The starting design was a nanobody directed at the bacterial toxin HigB-1.

Target sequence: MIGSFKEGETGSLCRFYQYDELSGDIPMMITRQLRRKLSILAAASSERSLFQPRSNNYERLSGVLEGWSSIRINIQWRLIFRWREGVAYDVYLDPHKY

Starting nanobody, numbered sequentially like the target: QVQLVESGGALVQPGGSLRLSCAASGFTIRNKLPRWYRQAPGKEREWVAGMEPFRGIKSYEDSVKGRFTISRDDARNTVYLQMNSLKPEDTAVYYCNVYDSREYWGQGTQVTVSS

Computed backbone of the complex, before any changes:
Amino acid sequence: MIGSFKEGETGSLCRFYQYDELSGDIPMMITRQLRRKLSILAAASSERSLFQPRSNNYERLSGVLEGWSSIRINIQWRLIFRWREGVAYDVYLDPHKY
Amino acid sequence: QVQLVESGGALVQPGGSLRLSCAASGFTIRNKLPRWYRQAPGKEREWVAGMEPFRGIKSYEDSVKGRFTISRDDARNTVYLQMNSLKPEDTAVYYCNVYDSREYWGQGTQVTVSS
């Protein structure tokens, strides 16, 4: 379940999720898969449910991103979030660079 | 002052139904993230149900799917949990929780499912 977005309710990712609104911050090439992955995250009830489909490549991050989790959109993009008790918090779109 | 008050907990027989309420005061639940948790004696608190604020998508822990329904009435500033087909393993104290930049918790209401 999605509880919050890192850039808030006016951010491009929240507007895309809630209203299917495209903005320049979201690559058009990923919108189909981004919509699919957001729907998976929204429907998830447990951390374990994010292990499937395997294309999620679910991982708990380490180092500077300790306490964050990720699911993959494609080879270049992922969703990053904090997972706690059935809810994803501070969800944001990451170009897979650290 | 922000307050959440659960009510509707009772003793019910297996297969029975119960509706829990969580009345909010000091803030509005509109556009917030309401959740239900439960804690059985000697166990850790577990998440039961939630309703996300963006598209109103409801999510449930696997053992209650199809039996429990979360809902809300924004005019009454109240969150509900409709519990059907109750089982002895549903026996717990049920807690309302609302996330709004931080978590707010109620004091809980006891549900006991026993013959």
């Amino acid at each position: 379940m999605i509880g919050s977005f890192k850039e808030g309710e006016t951010g491009s990712l929240c507007r895309f999720y809630q209203y299917d609104e495209l903005s320049g911050d979201i690559p058009m090439m990923i919108t189909r898969q981004l919509r699919r992955k957001l729907s998976i995250l929204a429907a998830a009830s447990s951390e374990r449910s994010l292990f499937q489909p395997r294309s999620n490549n679910y991982e708990r991050l380490s180092g500077v991103l300790e306490g964050w989790s990720s699911i993959r959109i494609n080879i270049q993009w992922r969703l990053i979030f904090r997972w706690r008790e059935g809810v994803a918090y501070d969800v944001y779109l990451d170009p897979h660079k650290y | 002052q922000v307050q959440l008050v659960e009510s509707g907990g009772a003793l019910v027989q297996p297969g029975g139904s119960l509706r829990l309420s969580c009345a909010a005061s000091g803030f509005t639940i509109r556009n917030k993230l309401p959740r239900w948790y439960r804690q059985a004696p000697g166990k850790e608190r577990e998440w039961v149900a939630g309703m996300e604020p963006f598209r109103g998508i409801k999510s449930y822990e696997d053992s209650v799917k199809g039996r429990f329904t979360i809902s809300r009435d924004d005019a009454r500033n109240t969150v509900y949990l409709q519990m059907n087909s109750l089982k002895p393993e549903d026996t717990a104290v049920y807690y309302c929780n609302v996330y709004d930049s931080r978590e707010y918790w109620g004091q809980g209401t006891q549900v006991t499912v026993s013959s």

In CDR2, Phe54 lay among the toxin's residues 2 to 5 and its helical Cys14, Tyr17 and Gln18, with a backbone hydrogen bond to Gln18. The binder's Glu52 and Arg55 also met the toxin's Tyr17. Leu33 and Arg35 of CDR1 and Tyr99 of CDR3 covered a patch formed by the toxin's Met1, Val87 and Tyr89. The binder's Glu103 and framework Arg45 formed salt bridges with the toxin's Arg84 and Glu85, respectively.

All structures, and all judgments of whether binding rose, fell or held, were computed rather than measured.

## Mutant 1

With Phe54 to Gly, Ser59 to Tyr and Tyr99 to Trp made in the binder, predicted binding dropped sharply. No reliable pose emerged. Glycine removed the ring from the toxin's Phe5, Cys14 and Tyr17, a plausible cause, although the two enlarged side chains may have contributed.

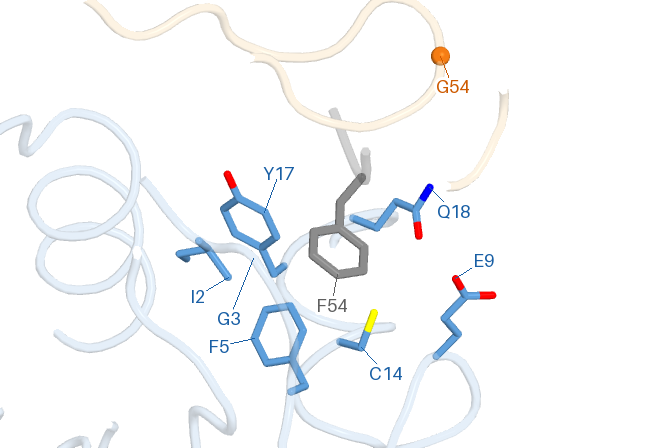
Phe54 to Gly, overlaid on the earlier pose, with the old side chain gray, the new orange and target residues, including Phe5 and Tyr17, blue. Dashes in these pictures mark polar contacts in a single prediction; some don't hold up in repeat predictions, and the text doesn't count them.

## Mutant 2

According to the model, Gly50 to Val, Glu52 to Arg and Tyr99 to Ile likely diminished binding greatly. The complex could not be placed with confidence. Arginine replaced a hydrogen-bond acceptor for the toxin's Tyr17 with a long cation, while valine may have crowded the toxin's Met1.

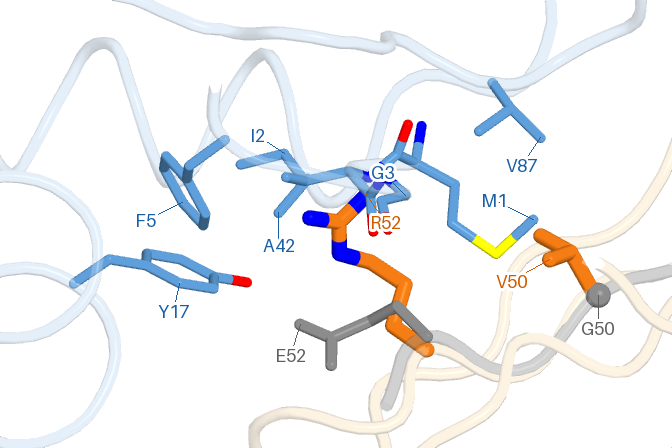
Glu52 to Arg and Gly50 to Val, overlaid on the earlier pose near target Met1 and Tyr17.

## Mutant 3

Introducing Pro53 to Ala, Arg55 to Lys and Glu103 to Asp gave tighter predicted binding, making this the best design so far. Lys55 reached the toxin's Gln18 as well as Tyr17, Asp103 kept the salt bridge, and Ala53 had no lasting contact. The binder's Arg35 traded its hydrogen bond with the toxin's Tyr89 for one with the Glu85 backbone. No single substitution could be credited.

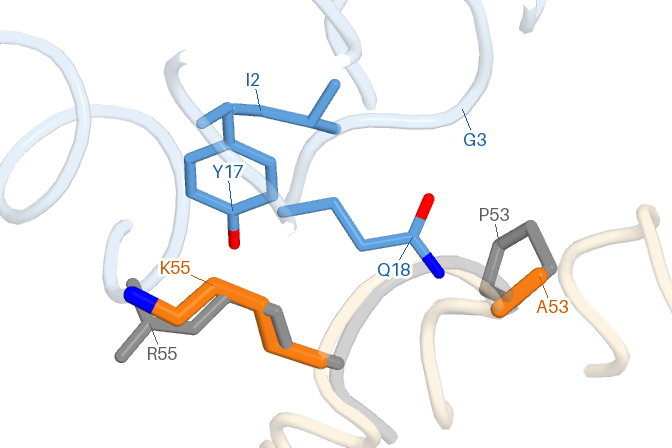
Arg55 to Lys and Pro53 to Ala beside target Ile2, Gly3, Tyr17 and Gln18.

## Mutant 4

With Arg30 to Lys, Leu33 to Pro and Phe54 to Leu, predicted binding fell steeply, leaving no dependable pose. Leu33 had rested against the toxin's Met1, Gly3 and Val87. Proline may have distorted CDR1 there, and leucine lacked the flat face of Phe54.

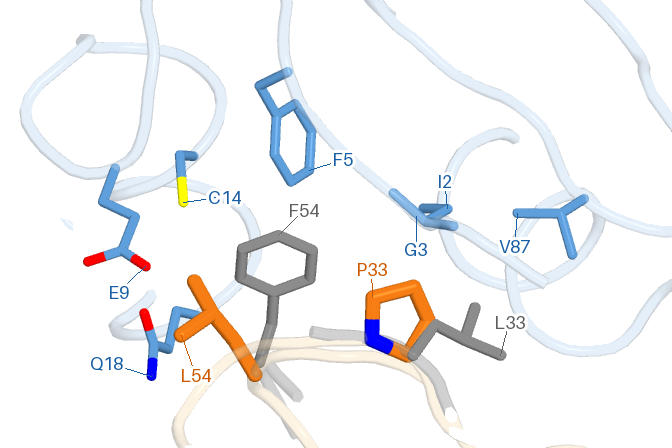
Phe54 to Leu and Leu33 to Pro, overlaid on the earlier pose near target Phe5 and Val87.

## Mutant 5

The model indicated that Phe54 to Gln alone likely weakened binding severely. The pose became uncertain, suggesting that a flexible, polar amide could not replace a ring against the toxin's Phe5, Cys14 and Tyr17.

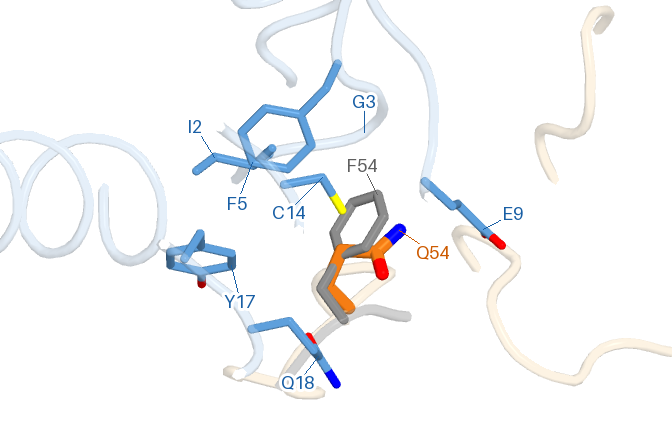
Phe54 to Gln among target Phe5, Cys14, Tyr17 and Gln18.

## Mutant 6

Introducing Phe54 to Met gave much looser predicted binding, again without a trustworthy pose. Since methionine is nonpolar, hydrophobicity alone was apparently insufficient, and the ring's shape and rigidity probably mattered.

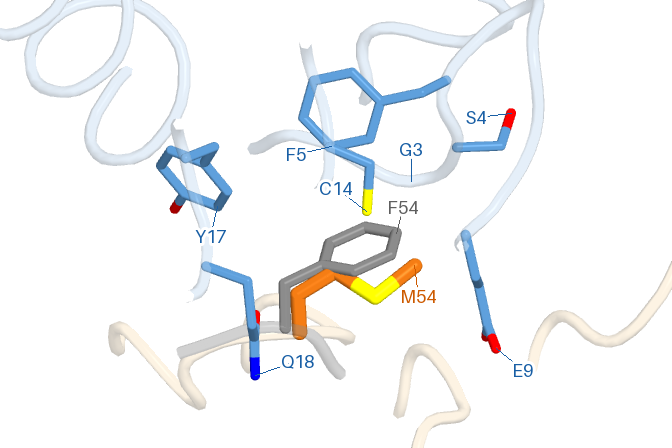
Phe54 to Met among target Phe5, Cys14, Tyr17 and Gln18.

## Mutant 7

With Asn31 to Asp, Leu33 to Phe and Tyr99 to Ile, predicted binding declined heavily, and no clear pose remained. Asn31 had hydrogen-bonded to the toxin's Glu9, which aspartate might repel. The other substitutions reshaped the surface facing the toxin's Val87 and Tyr89.

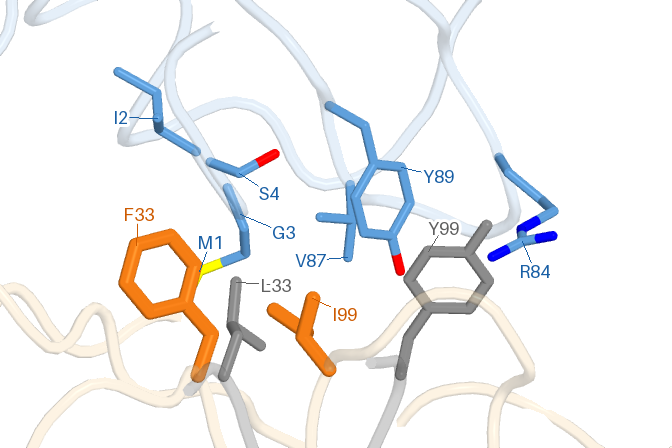
Leu33 to Phe and Tyr99 to Ile near target Met1, Val87 and Tyr89.

## Mutant 8

By the model's account, Met51 to Ala likely enhanced binding, and this mutant became the best design so far. The CDR2 methionine had only grazed the toxin's Met1, and alanine made no persistent contact, so the contacts did not explain the gain.

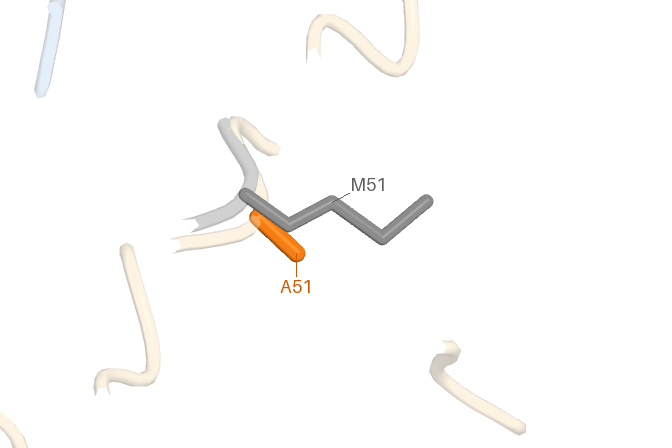
Met51 to Ala, with no target residue close enough to be drawn.

## Mutant 9

Introducing Leu33 to Lys, Gly50 to Val and Phe54 to Tyr gave far weaker predicted binding and no settled pose. Lysine brought a charge to the toxin's nonpolar Met1 and Val87, valine added bulk near Met1, and tyrosine added a hydroxyl. Their effects could not be separated here.

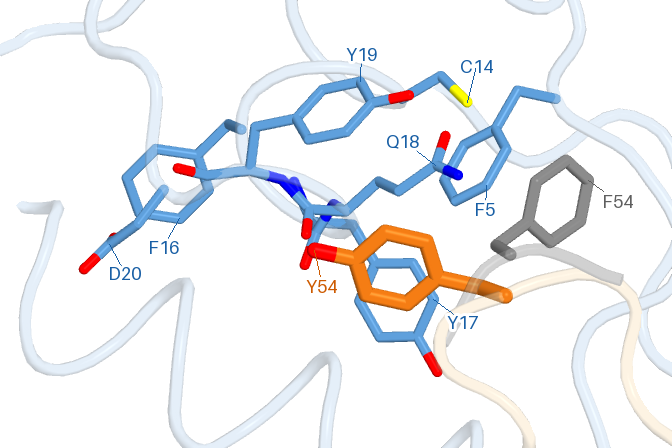
Phe54 to Tyr, overlaid on the earlier pose near target Phe5, Cys14 and Tyr17.

## Mutant 10

With Phe54 to Ile, Lys55 to His and Tyr99 to Asp, predicted binding went down sharply. The model found no convincing arrangement, perhaps because two rings were lost, one facing the toxin's helix and the other its Arg84 and Tyr89.

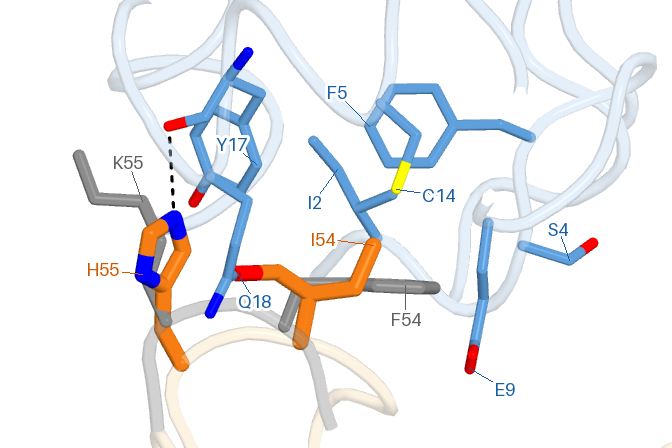
Phe54 to Ile and Lys55 to His near target Cys14, Tyr17 and Gln18.

## Mutant 11

The model suggested that Asp103 to Asn likely diminished binding greatly. The salt bridge to the toxin's Arg84 vanished, and asparagine merely brushed Glu85. A bridge between the binder's Arg30 and the toxin's Glu9 also disappeared. Because the two side chains are nearly identical in size, charge was probably decisive, despite the acidic Glu85 nearby.

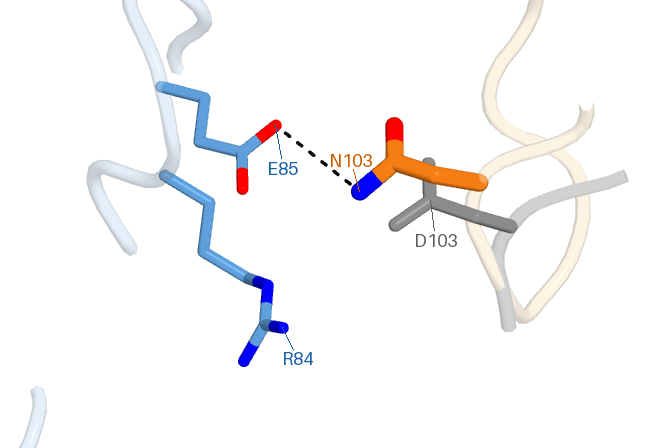
Asp103 to Asn beside target Arg84 and Glu85.

## Mutant 12

Introducing Arg35 to Glu, Gly50 to Met and Asp103 to Tyr gave much looser predicted binding, with no credible pose. Tyrosine could not form a salt bridge with the toxin's Arg84, and glutamate could not donate the hydrogen bond that Arg35 had offered the toxin's Glu85 backbone.

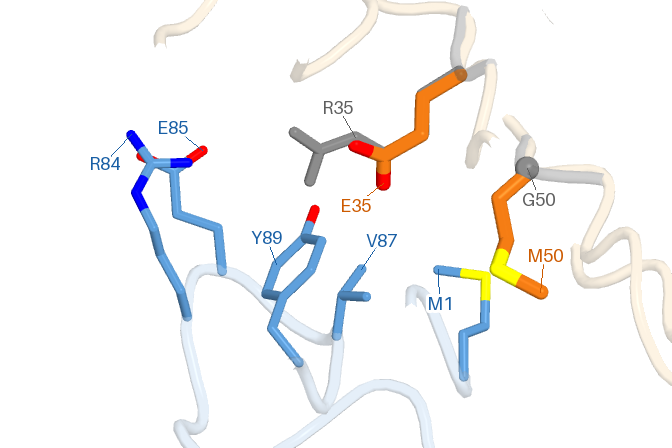
Arg35 to Glu and Gly50 to Met, overlaid on the earlier pose near target Met1, Arg84 and Glu85.

## Mutant 13

With Arg35 to Leu, Lys55 to Asn and Asp103 to Tyr, predicted binding dropped steeply and the pose was unresolved. The same two polar links were forfeited, and the shorter Asn55 may have covered less of the toxin's Tyr17 and Gln18.

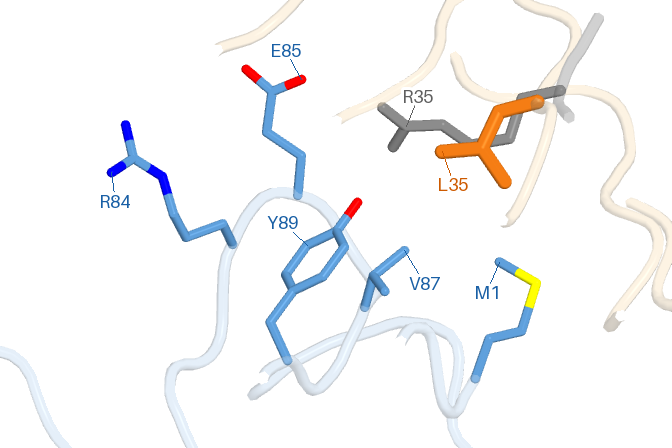
Arg35 to Leu near target Arg84, Glu85, Val87 and Tyr89.

## Mutant 14

According to the model, Phe54 to Trp, Ile57 to Phe and Asp103 to Trp likely weakened binding severely. No firm pose was found. Larger rings may have crowded CDR2 against the toxin's Tyr17, but losing the acid at position 103 could have sufficed.

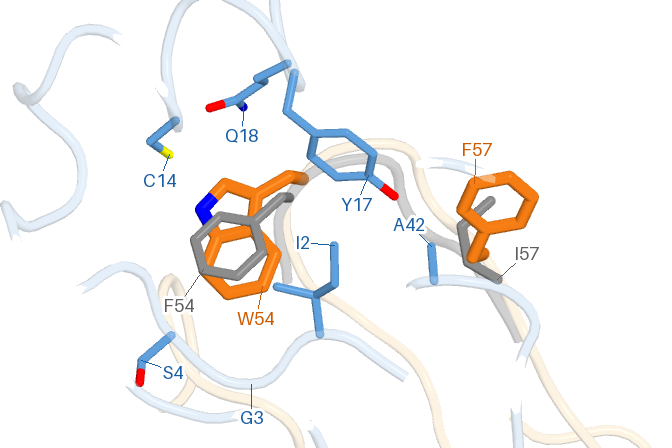
Phe54 to Trp and Ile57 to Phe near target Cys14, Tyr17 and Ala42.

## Mutant 15

Introducing Asn31 to His, Tyr99 to Asp and Asp103 to Glu gave far looser predicted binding. His31 only skimmed the toxin's Glu9, and both CDR3 residues lost their hold. Glu103 had bridged to the toxin's Arg84 in the starting design, so that bridge may have depended on its surroundings, including Tyr99.

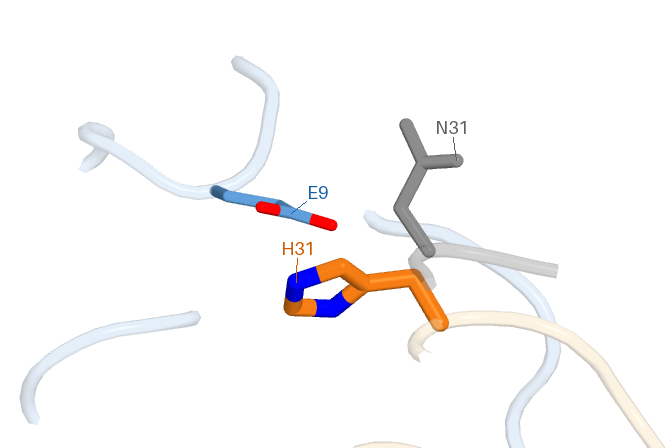
Asn31 to His beside target Glu9.

## Mutant 16

With Phe54 to Tyr alone, predicted binding stayed about the same, and the best design so far kept phenylalanine. Tyrosine preserved the ring's contacts and added a hydrogen bond to the toxin's Gly3 backbone, without evident benefit. This pointed to Lys33, Val50 or both as the trouble in mutant 9.

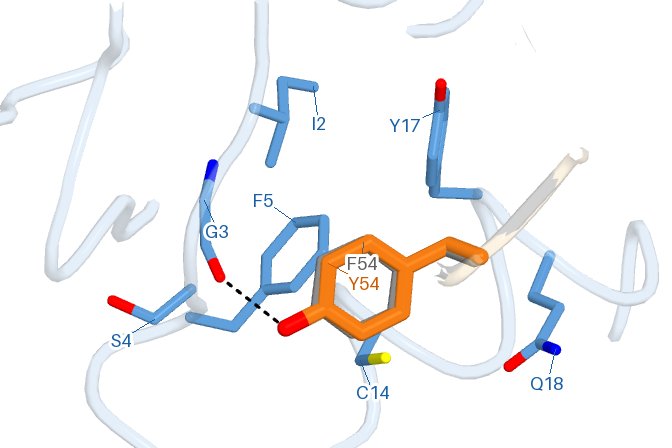
Phe54 to Tyr among target Gly3, Phe5, Cys14 and Tyr17.

## Mutant 17

The model indicated that Phe54 to Leu, Lys55 to Arg and Asp103 to Glu likely reduced binding greatly, leaving the pose in doubt. The latter two restored starting residues that had supported a complex, making the missing ring the main suspect.

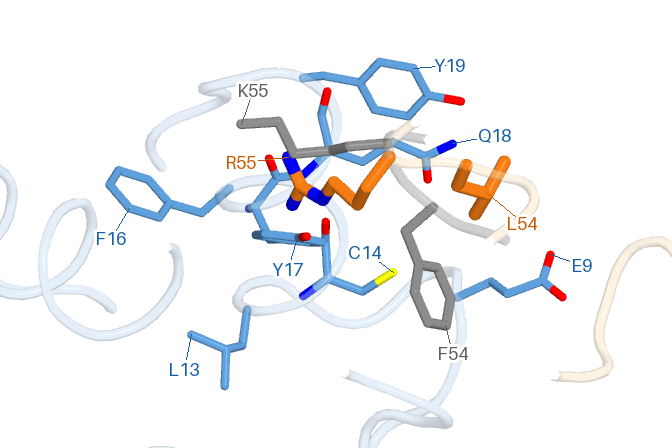
Phe54 to Leu and Lys55 to Arg, overlaid on the earlier pose near target Cys14, Tyr17 and Gln18.

## Mutant 18

Introducing Pro34 to Lys, Glu52 to Asp and Lys58 to Thr gave tighter predicted binding, and all three were kept. The shorter Asp52 retained the hydrogen bond to the toxin's Tyr17 and nestled against Met1 and Ile2. Positions 34 and 58 had no lasting target contact before or after. In CDR1, Asn31 gained a hydrogen bond to the toxin's Gln18, and Leu33 and Arg35 regained the toxin's Tyr89, while Arg30 and Arg35 lost their links to the toxin's Glu9 and Glu85. The gain could not be assigned to one substitution.

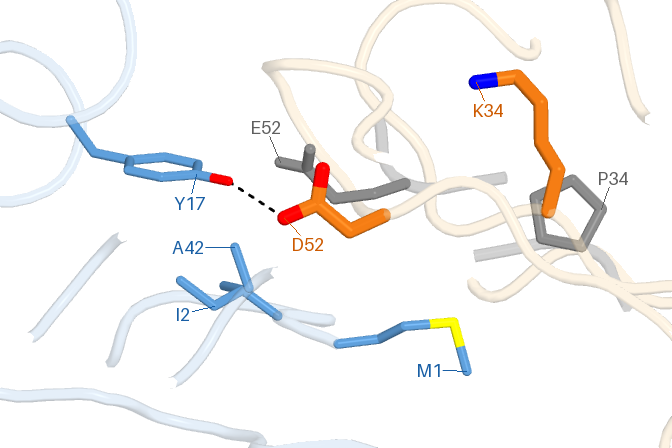
Glu52 to Asp and Pro34 to Lys, with target Met1, Ile2, Tyr17 and Ala42.

## What the target favored

Mutant 18, which also carried the substitutions of mutants 3 and 8, was the best overall, with a confidently modelled interface and far stronger predicted binding than the start.

Final sequence: QVQLVESGGALVQPGGSLRLSCAASGFTIRNKLKRWYRQAPGKEREWVAGADAFKGITSYEDSVKGRFTISRDDARNTVYLQMNSLKPEDTAVYYCNVYDSRDYWGQGTQVTVSS

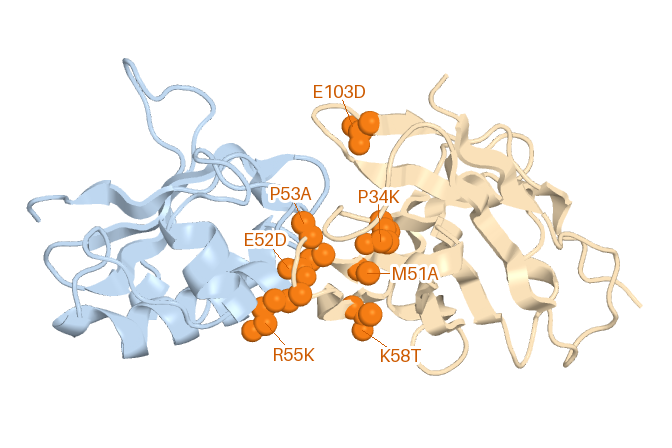
The final complex, with the target pale blue, the binder pale orange and side chains differing from the start as orange spheres.

The predictions favored a phenylalanine or tyrosine ring at binder position 54, against the toxin's Phe5, Cys14, Tyr17 and Gln18, and an acid at 103 to pair with the toxin's Arg84. They also favored a small residue at 51, for reasons the contacts left open.

With less certainty, since these positions changed only in combination, they favored Asp52 and Lys55 beside the toxin's Tyr17, Asn31 as a hydrogen-bond partner for its Glu9 and Gln18, and nonpolar Leu33, hydrogen-bonding Arg35 and aromatic Tyr99 over its Val87 and Tyr89 patch. They argued against nonaromatic residues at 54, a neutral residue at 103 and, more tentatively, added bulk at Gly50.